# A helical minibinder against an XRE family transcriptional regulator

The starting design was an 87-residue minibinder that sat against an XRE family transcriptional regulator using its first, fourth and fifth helices and the loop before helix 4. Every structure and every effect on binding described here was predicted by computation, not measured.

Target sequence: MTSATLTKTKGGNKMSKTPKKLKKYRIDAGLTIYSLAERMNVHPSTVSYWENDQKFPRRGKMEQLEDIFNVSWRELFDDLSEEEIKELEKRENTWFGRE

Starting binder: PSDREVVRRVLAKLRRFHGKDPRLQAIIRAYESGAISDERAFLAAAAFVGRDFPELGRMFEPAFRGLSPSQKARKAKRRLVRIFGLQ

Predicted structure:
């Protein structure tokens, strides 16, 4: 028995273990990572970290997010359901397919 | 708008957030000096964005198989326009 089993060949695309509903609200509002970052006056990596549960915003930034999306921080940082994740993936593909 | 104008707008958006990144500086310098074309600039900008932001990188990865360089550049342009909200 080994404490670590290497998953071969996948390349390790592991950004989204528990994506947050913030991602859904951003996409519903028609904002990209860059355009939300511009509105929030933060780096785009900060938005990505928030959406992927890698960082939590300071209180002032949280209040700005609540104002932008008109929902509480508890909703914004609730986990996406499996159905929501599938729907967002489909919408991302459609967004590019509309080219 | 012309491809040259679109490149300029994309690079300006990237400079705002990544202006101190030497890879972006090199892309901008190469484009402004005429060393790379509009098409190559779109591809370089797409690669830059996709490297640092995997969600955005997925916007480029599946599109390029089997495409000519010109087709790749056209797709890169359209996606950068959408990423930055340019029209």
């Amino acid at each position: 028995m080994t404490s670590a089993t290497l998953t071969k060949t996948k390349g390790g695309n592991k950004m989204s273990k528990t994506p947050k509903k913030l991602k859904k609200y951003r996409i519903d509002a028609g904002l990209t990572i860059y355009s939300l970052a511009e509105r929030m006056n933060v780096h785009p990596s900060t938005v990505s970290y928030w959406e992927n549960d890698q960082k939590f915003p300071r209180r002032g930034k949280m209040e700005q997010l609540e104002d932008i999306f008109n929902v509480s921080w508890r909703e914004l940082f609730d986990d996406l359901s499996e159905e929501e994740i599938k729907e967002l993936e489909k919408r991302e593909n459609t967004w590019f397919g509309r080219e | 708008p012309s491809d040259r104008e679109v490149v300029r707008r994309v690079l300006a958006k990237l400079r705002r957030f990544h202006g101190k990144d030497p890879r972006l500086q090199a892309i901008i310098r190469a484009y402004e000096s005429g060393a790379i074309s509009d098409e190559r600039a779109f591809l370089a900008a797409a690669a830059f964005v996709g490297r640092d932001f995997p969600e955005l990188g997925r916007m480029f990865e599946p599109a390029f198989r089997g495409l000519s360089p010109s087709q790749k550049a056209r797709k890169a342009k359209r996606r950068l326009v959408r990423i930055f909200g340019l029209q």

The interface centred on target Tyr34, which was surrounded by binder Leu14, Phe17, Phe53, Leu56, Ile83 and Phe84 and hydrogen-bonded to binder His18. On one flank, binder Lys13 and Arg16 formed salt bridges with target Glu38. On the other, helices 4 and 5 met the target's C-terminal stretch around Trp95 and Phe96.

## Helix 4

The first step, Glu55→Trp, ranked lower than the starting design. The glutamate had paired with target Arg26, although it also lay near the target's acidic Glu51 and Glu92. The variant could not be placed reliably, so it was only an inference that a bulky indole fitted this charged patch poorly.

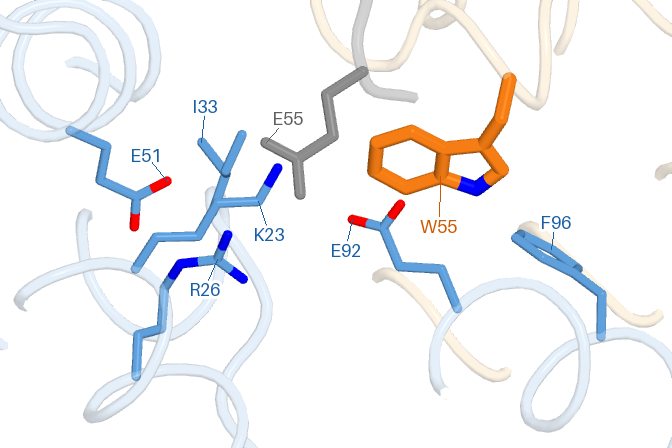
Glu55→Trp laid onto the earlier pose, with the old side chain gray, the new one orange and target residues, including Arg26, Glu51 and Glu92, blue. Each close-up shows one of several predicted models, with close polar atoms joined by dashes; the text follows the consensus of the predictions, so the two can differ.

Met59→Leu came out ahead in the prediction and became the incumbent, the design on which the next variant was built. Methionine had touched target Trp95 and Phe96, whereas leucine kept only Phe96. Nearby, binder Ile83 gained contact with Phe96, and binder Arg82 with target Arg98. The shorter, branched side chain may have let helix 5 settle against the target's tail.

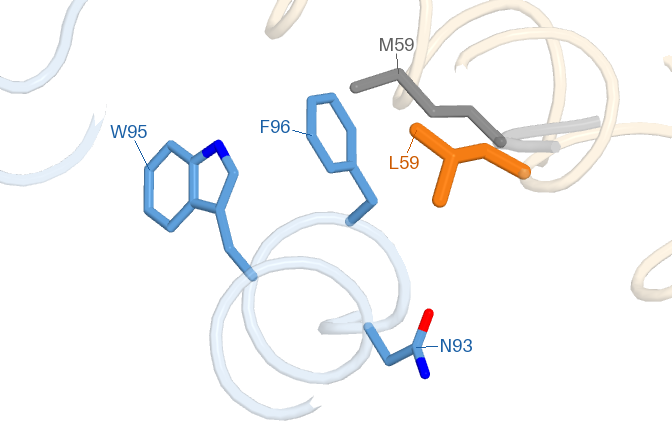
Met59→Leu beside target Asn93, Trp95 and Phe96.

## The flanking arginines and the central loop

Arg16→His made the binder much less likely to bind, by the model. Arginine had lain against target Glu38 and formed a salt bridge with it, while the variant had no dependable binding geometry. Histidine is shorter and mostly uncharged, so it probably could not maintain that pairing.

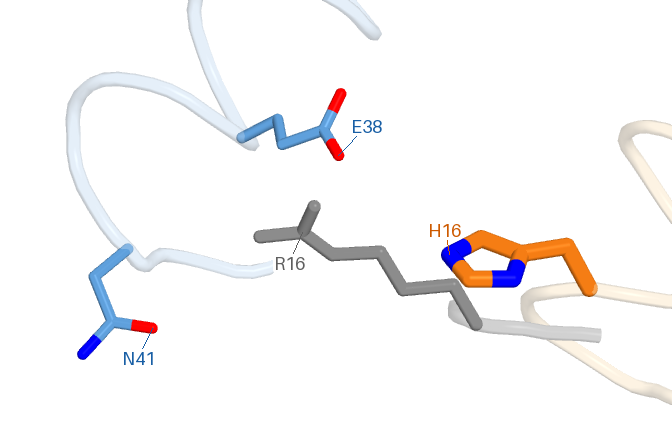
Arg16→His with target Glu38 and Asn41.

Phe53→Asp, in the loop, ranked far lower. The ring had rested on target Tyr34, Pro44 and Ser45. No convincing complex emerged for aspartate, plausibly because it put a charge that needs water where a broad nonpolar surface had been.

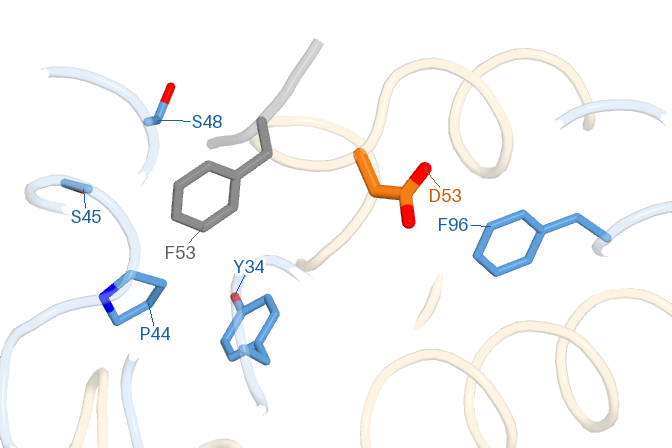
Phe53→Asp laid onto the earlier pose, near target Tyr34, Pro44 and Ser45.

On helix 5, Arg78→Trp was predicted to be very harmful. In the incumbent, this arginine hydrogen-bonded to the backbone of target Arg98 and leaned on Glu99. The variant's placement was uncertain, but a rigid, neutral ring seemed a poor replacement for a flexible cation at the target's acidic terminus.

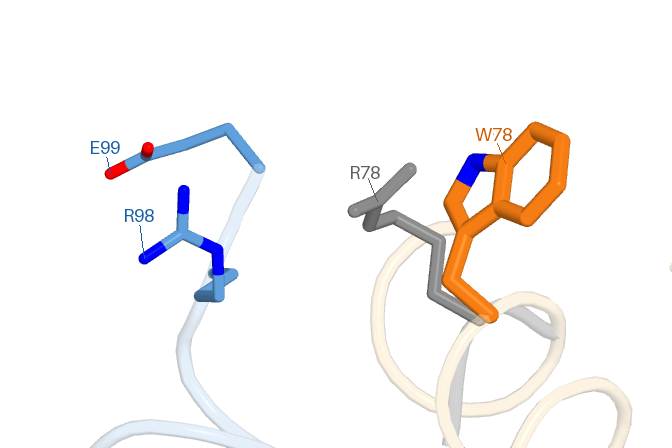
Arg78→Trp overlaid on the earlier pose, beside target Arg98 and Glu99.

## Around target Phe96 and the tail

With Leu56→Tyr, on helix 4, the modelled interaction got stronger, and the substitution was kept. Leucine had touched only target Tyr34. Tyrosine instead packed against target Ile33 and Phe96 and hydrogen-bonded to the Ile33 backbone. Its ring and polar tip apparently suited a site with both hydrophobic side chains and an available backbone group. Elsewhere, binder Arg58 gained a salt bridge to target Glu89, while approaching the like-charged Lys23.

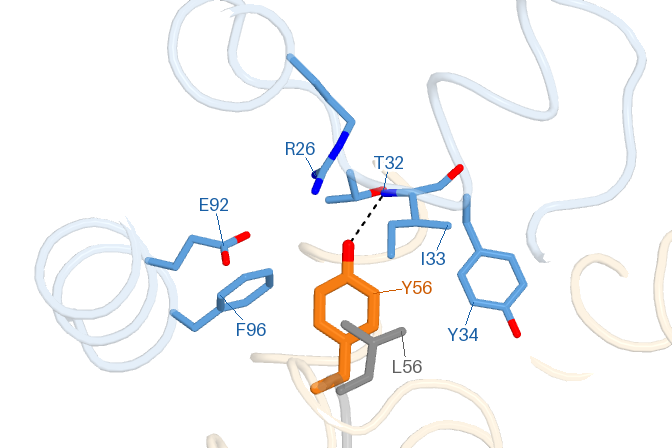
Leu56→Tyr among target Ile33, Tyr34 and Phe96.

Arg82→Asn came out behind this new incumbent. From helix 5, arginine had lain across target Trp95 and Phe96 and hydrogen-bonded to both backbones. Asparagine retained only the packing against Phe96, presumably lacking the reach for the rest.

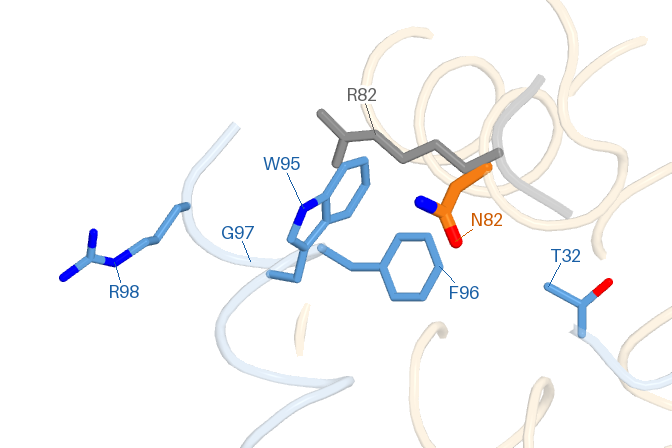
Arg82→Asn with target Trp95, Phe96 and Arg98.

Lys75→Met, on the same helix, left the ranking about unchanged and was not carried forward. Lysine had merely grazed target Glu99, and methionine found no lasting partner. The bridge from binder Arg58 to target Glu89 also disappeared, suggesting that it contributed little.

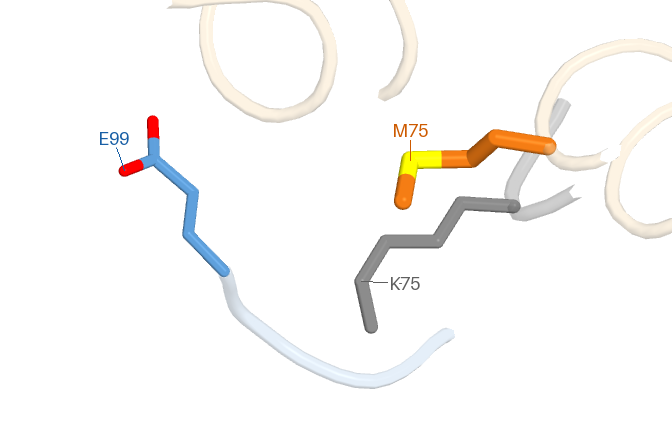
Lys75→Met near target Glu99.

## The two aromatic patches, target Tyr34 and Phe96

His18→Ala, on helix 1, weakened the modelled interaction. Histidine had both packed against target Tyr34 and hydrogen-bonded to it, while alanine made no consistent contact. A new hydrogen bond from binder Arg16 to target Asn41 apparently did not compensate.

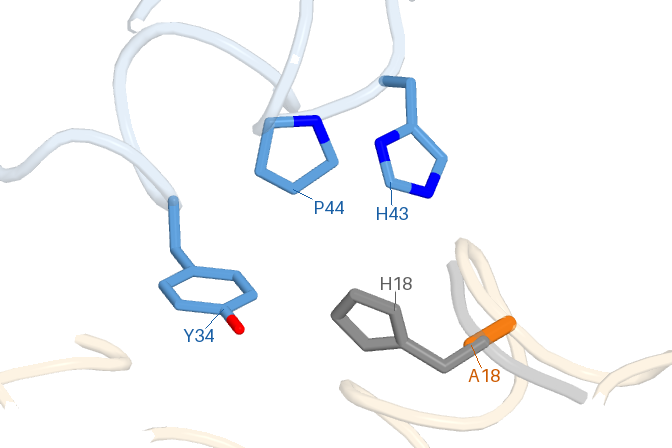
His18→Ala facing target Tyr34, His43 and Pro44.

Arg79→Met, on helix 5, ranked higher and joined the incumbent. Arginine had packed against target Phe96 and hydrogen-bonded to its backbone, and methionine kept just the packing. An uncharged side chain may have been easier to bury beside that ring, though the contacts alone did not explain the gain.

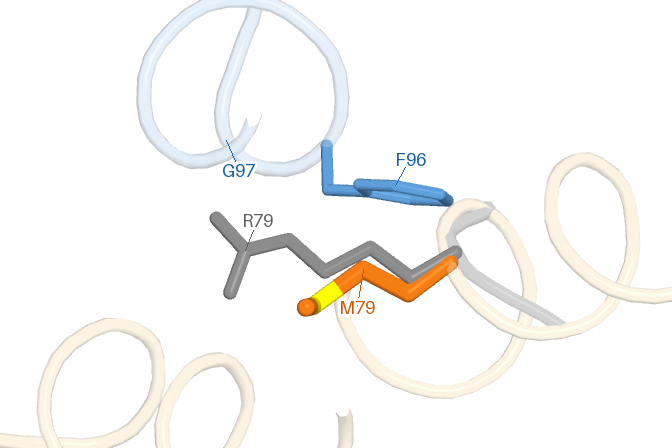
Arg79→Met beside target Phe96 and Gly97.

Phe53→Asp came up again on this updated background and fell far behind in the prediction. By now the phenylalanine contacted target Ile33, Tyr34, Pro44, Ser45 and Ser48, of which aspartate only brushed Ile33. This supported the earlier reading that the loop needed a large nonpolar side chain.

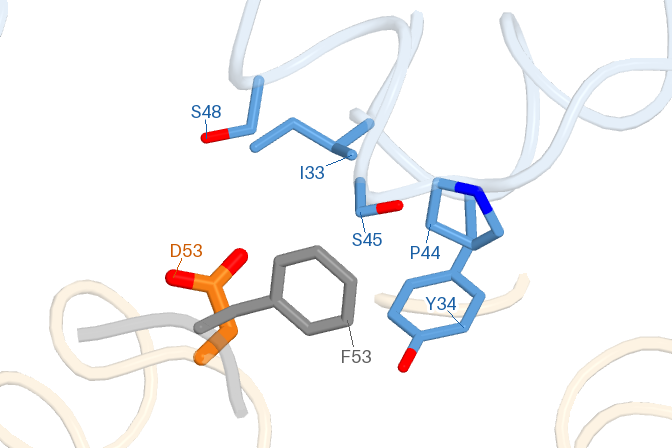
Phe53→Asp among target Ile33, Tyr34, Pro44, Ser45 and Ser48.

Phe84→Tyr, on helix 5, was predicted to be strongly harmful. Both rings packed against target Tyr34, and tyrosine even added a hydrogen bond to it, so no lost contact accounted for the drop. One possibility was that burying the hydroxyl cost more than its bond returned.

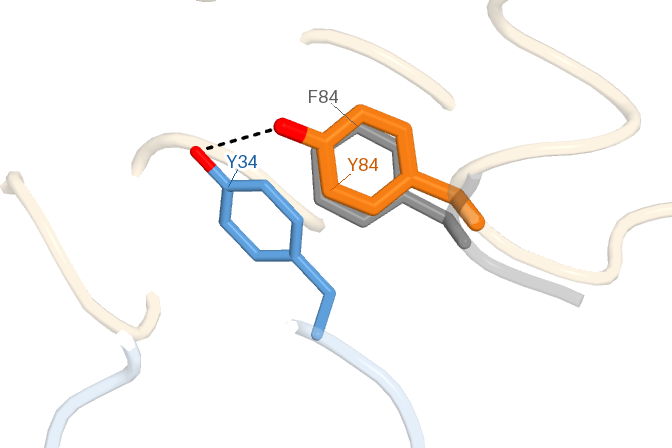
Phe84→Tyr next to target Tyr34.

## The polar rim

The next step combined Gln25→Arg + Asp52→Gln + Gln87→Asn and was predicted to be helpful, so all three were retained. Position 25, in helix 2, and position 87, at the binder's end, had no persistent target contact before or after. Position 52, in helix 3, went from none to a glancing touch on target Tyr34. Meanwhile, binder Glu55 gained salt bridges to target Lys23 and Arg26, though it also neared Glu51. The effect may have been indirect, and no single substitution could be credited.

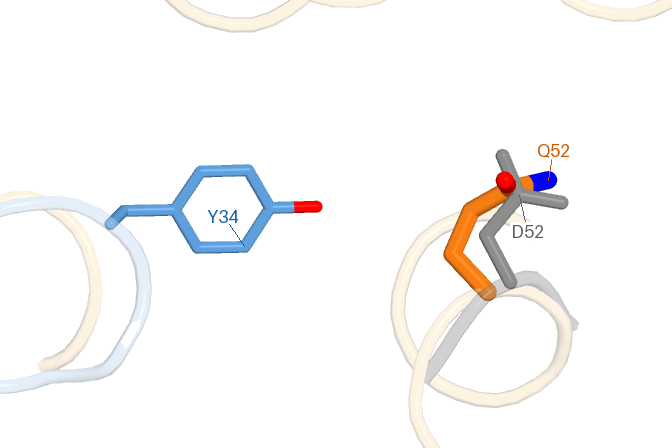
Asp52→Gln with target Tyr34.

Glu55→Thr was predicted to be harmless but no real improvement, and glutamate stayed. Threonine gave up both salt bridges and only skimmed target Lys23, Ile33 and Glu92, but it also removed a negative charge from beside target Glu51 and Glu92. Attraction and repulsion may have roughly cancelled here, which would make tryptophan's earlier result more a matter of bulk than of lost charge.

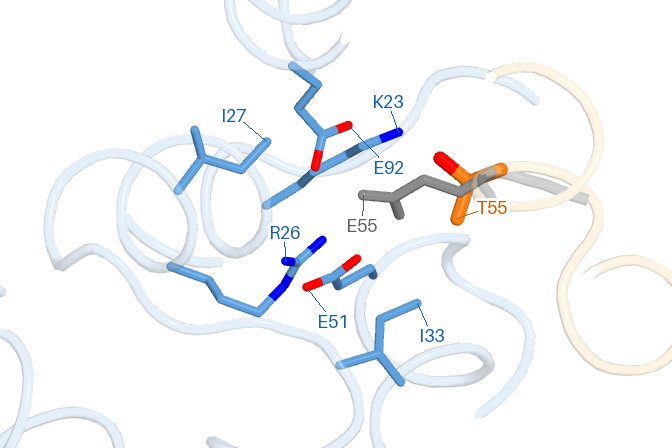
Glu55→Thr amid target Lys23, Arg26, Ile33, Glu51 and Glu92.

## Hydrogen bonds at target Ile33 and Tyr34

His18→Met ranked far below the incumbent. Methionine lay against target His43, abandoning histidine's hydrogen bond and packing with Tyr34, and binder Phe53 lost touch with target Ile33 and Ser48. Together with the alanine result, this suggested that the site called for histidine's polar ring, which a flexible hydrophobic chain could not imitate.

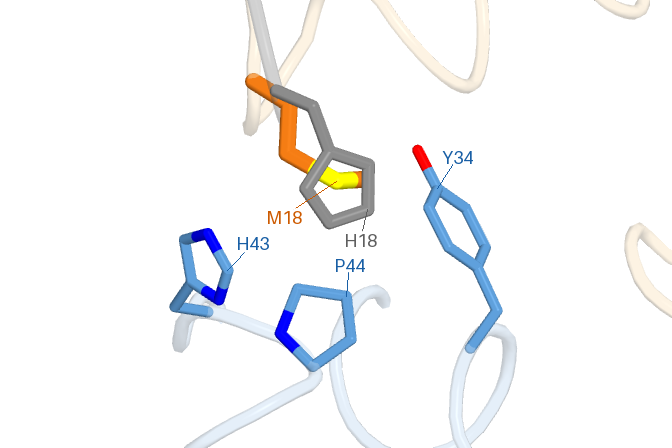
His18→Met near target Tyr34, His43 and Pro44.

Tyr56→Glu made the modelled interaction much weaker. Glutamate still touched target Ile33 but lost the backbone hydrogen bond and the ring's contacts with Tyr34 and Phe96, and it sat close to target Glu51. The binder shifted, and its Glu55 lost both salt bridges. Poorer packing and charge repulsion probably acted together.

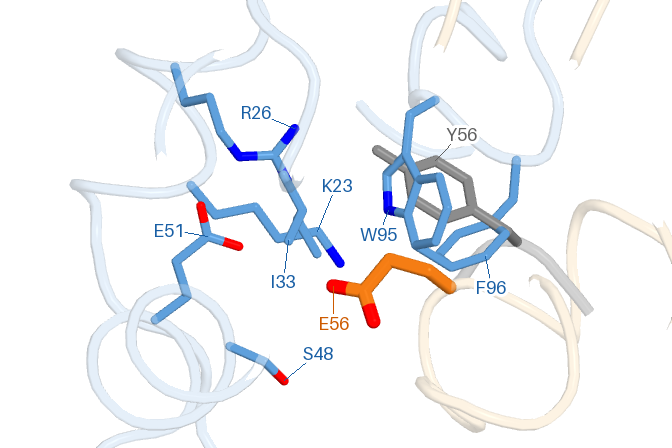
Tyr56→Glu with target Ile33, Glu51 and Phe96.

## The whole interface

The best design overall was the incumbent left by the triple substitution. It carried Gln25→Arg + Asp52→Gln + Leu56→Tyr + Met59→Leu + Arg79→Met + Gln87→Asn, ranked far higher than the start, and had a confidently predicted interface.

Final binder: PSDREVVRRVLAKLRRFHGKDPRLRAIIRAYESGAISDERAFLAAAAFVGRQFPEYGRLFEPAFRGLSPSQKARKAKRMLVRIFGLN

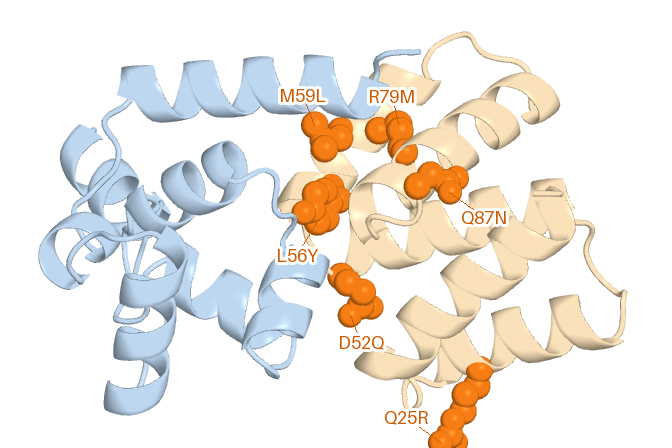
The final complex, with the target pale blue, the binder pale orange and the side chains that differ from the start as orange spheres.

The predictions favored a binder that enclosed target Tyr34 and covered Phe96. Around Tyr34, they preferred phenylalanine at binder positions 53 and 84 and a hydrogen-bonding histidine at 18, alongside the untested Phe17 and Ile83. Tyrosine at 56 linked the two patches, and leucine at 59 and methionine at 79 gave target Phe96 nonpolar neighbours. At the edges, the model favored long arginines, at 16 for target Glu38 and at 78 and 82 for the target's tail.

Binder position 75 tolerated methionine, and 55 tolerated threonine but not tryptophan. The changes to avoid, by these predictions, were acids at 53 or 56, an added hydroxyl at 84, the loss of histidine at 18, and shorter or aromatic replacements for those three arginines.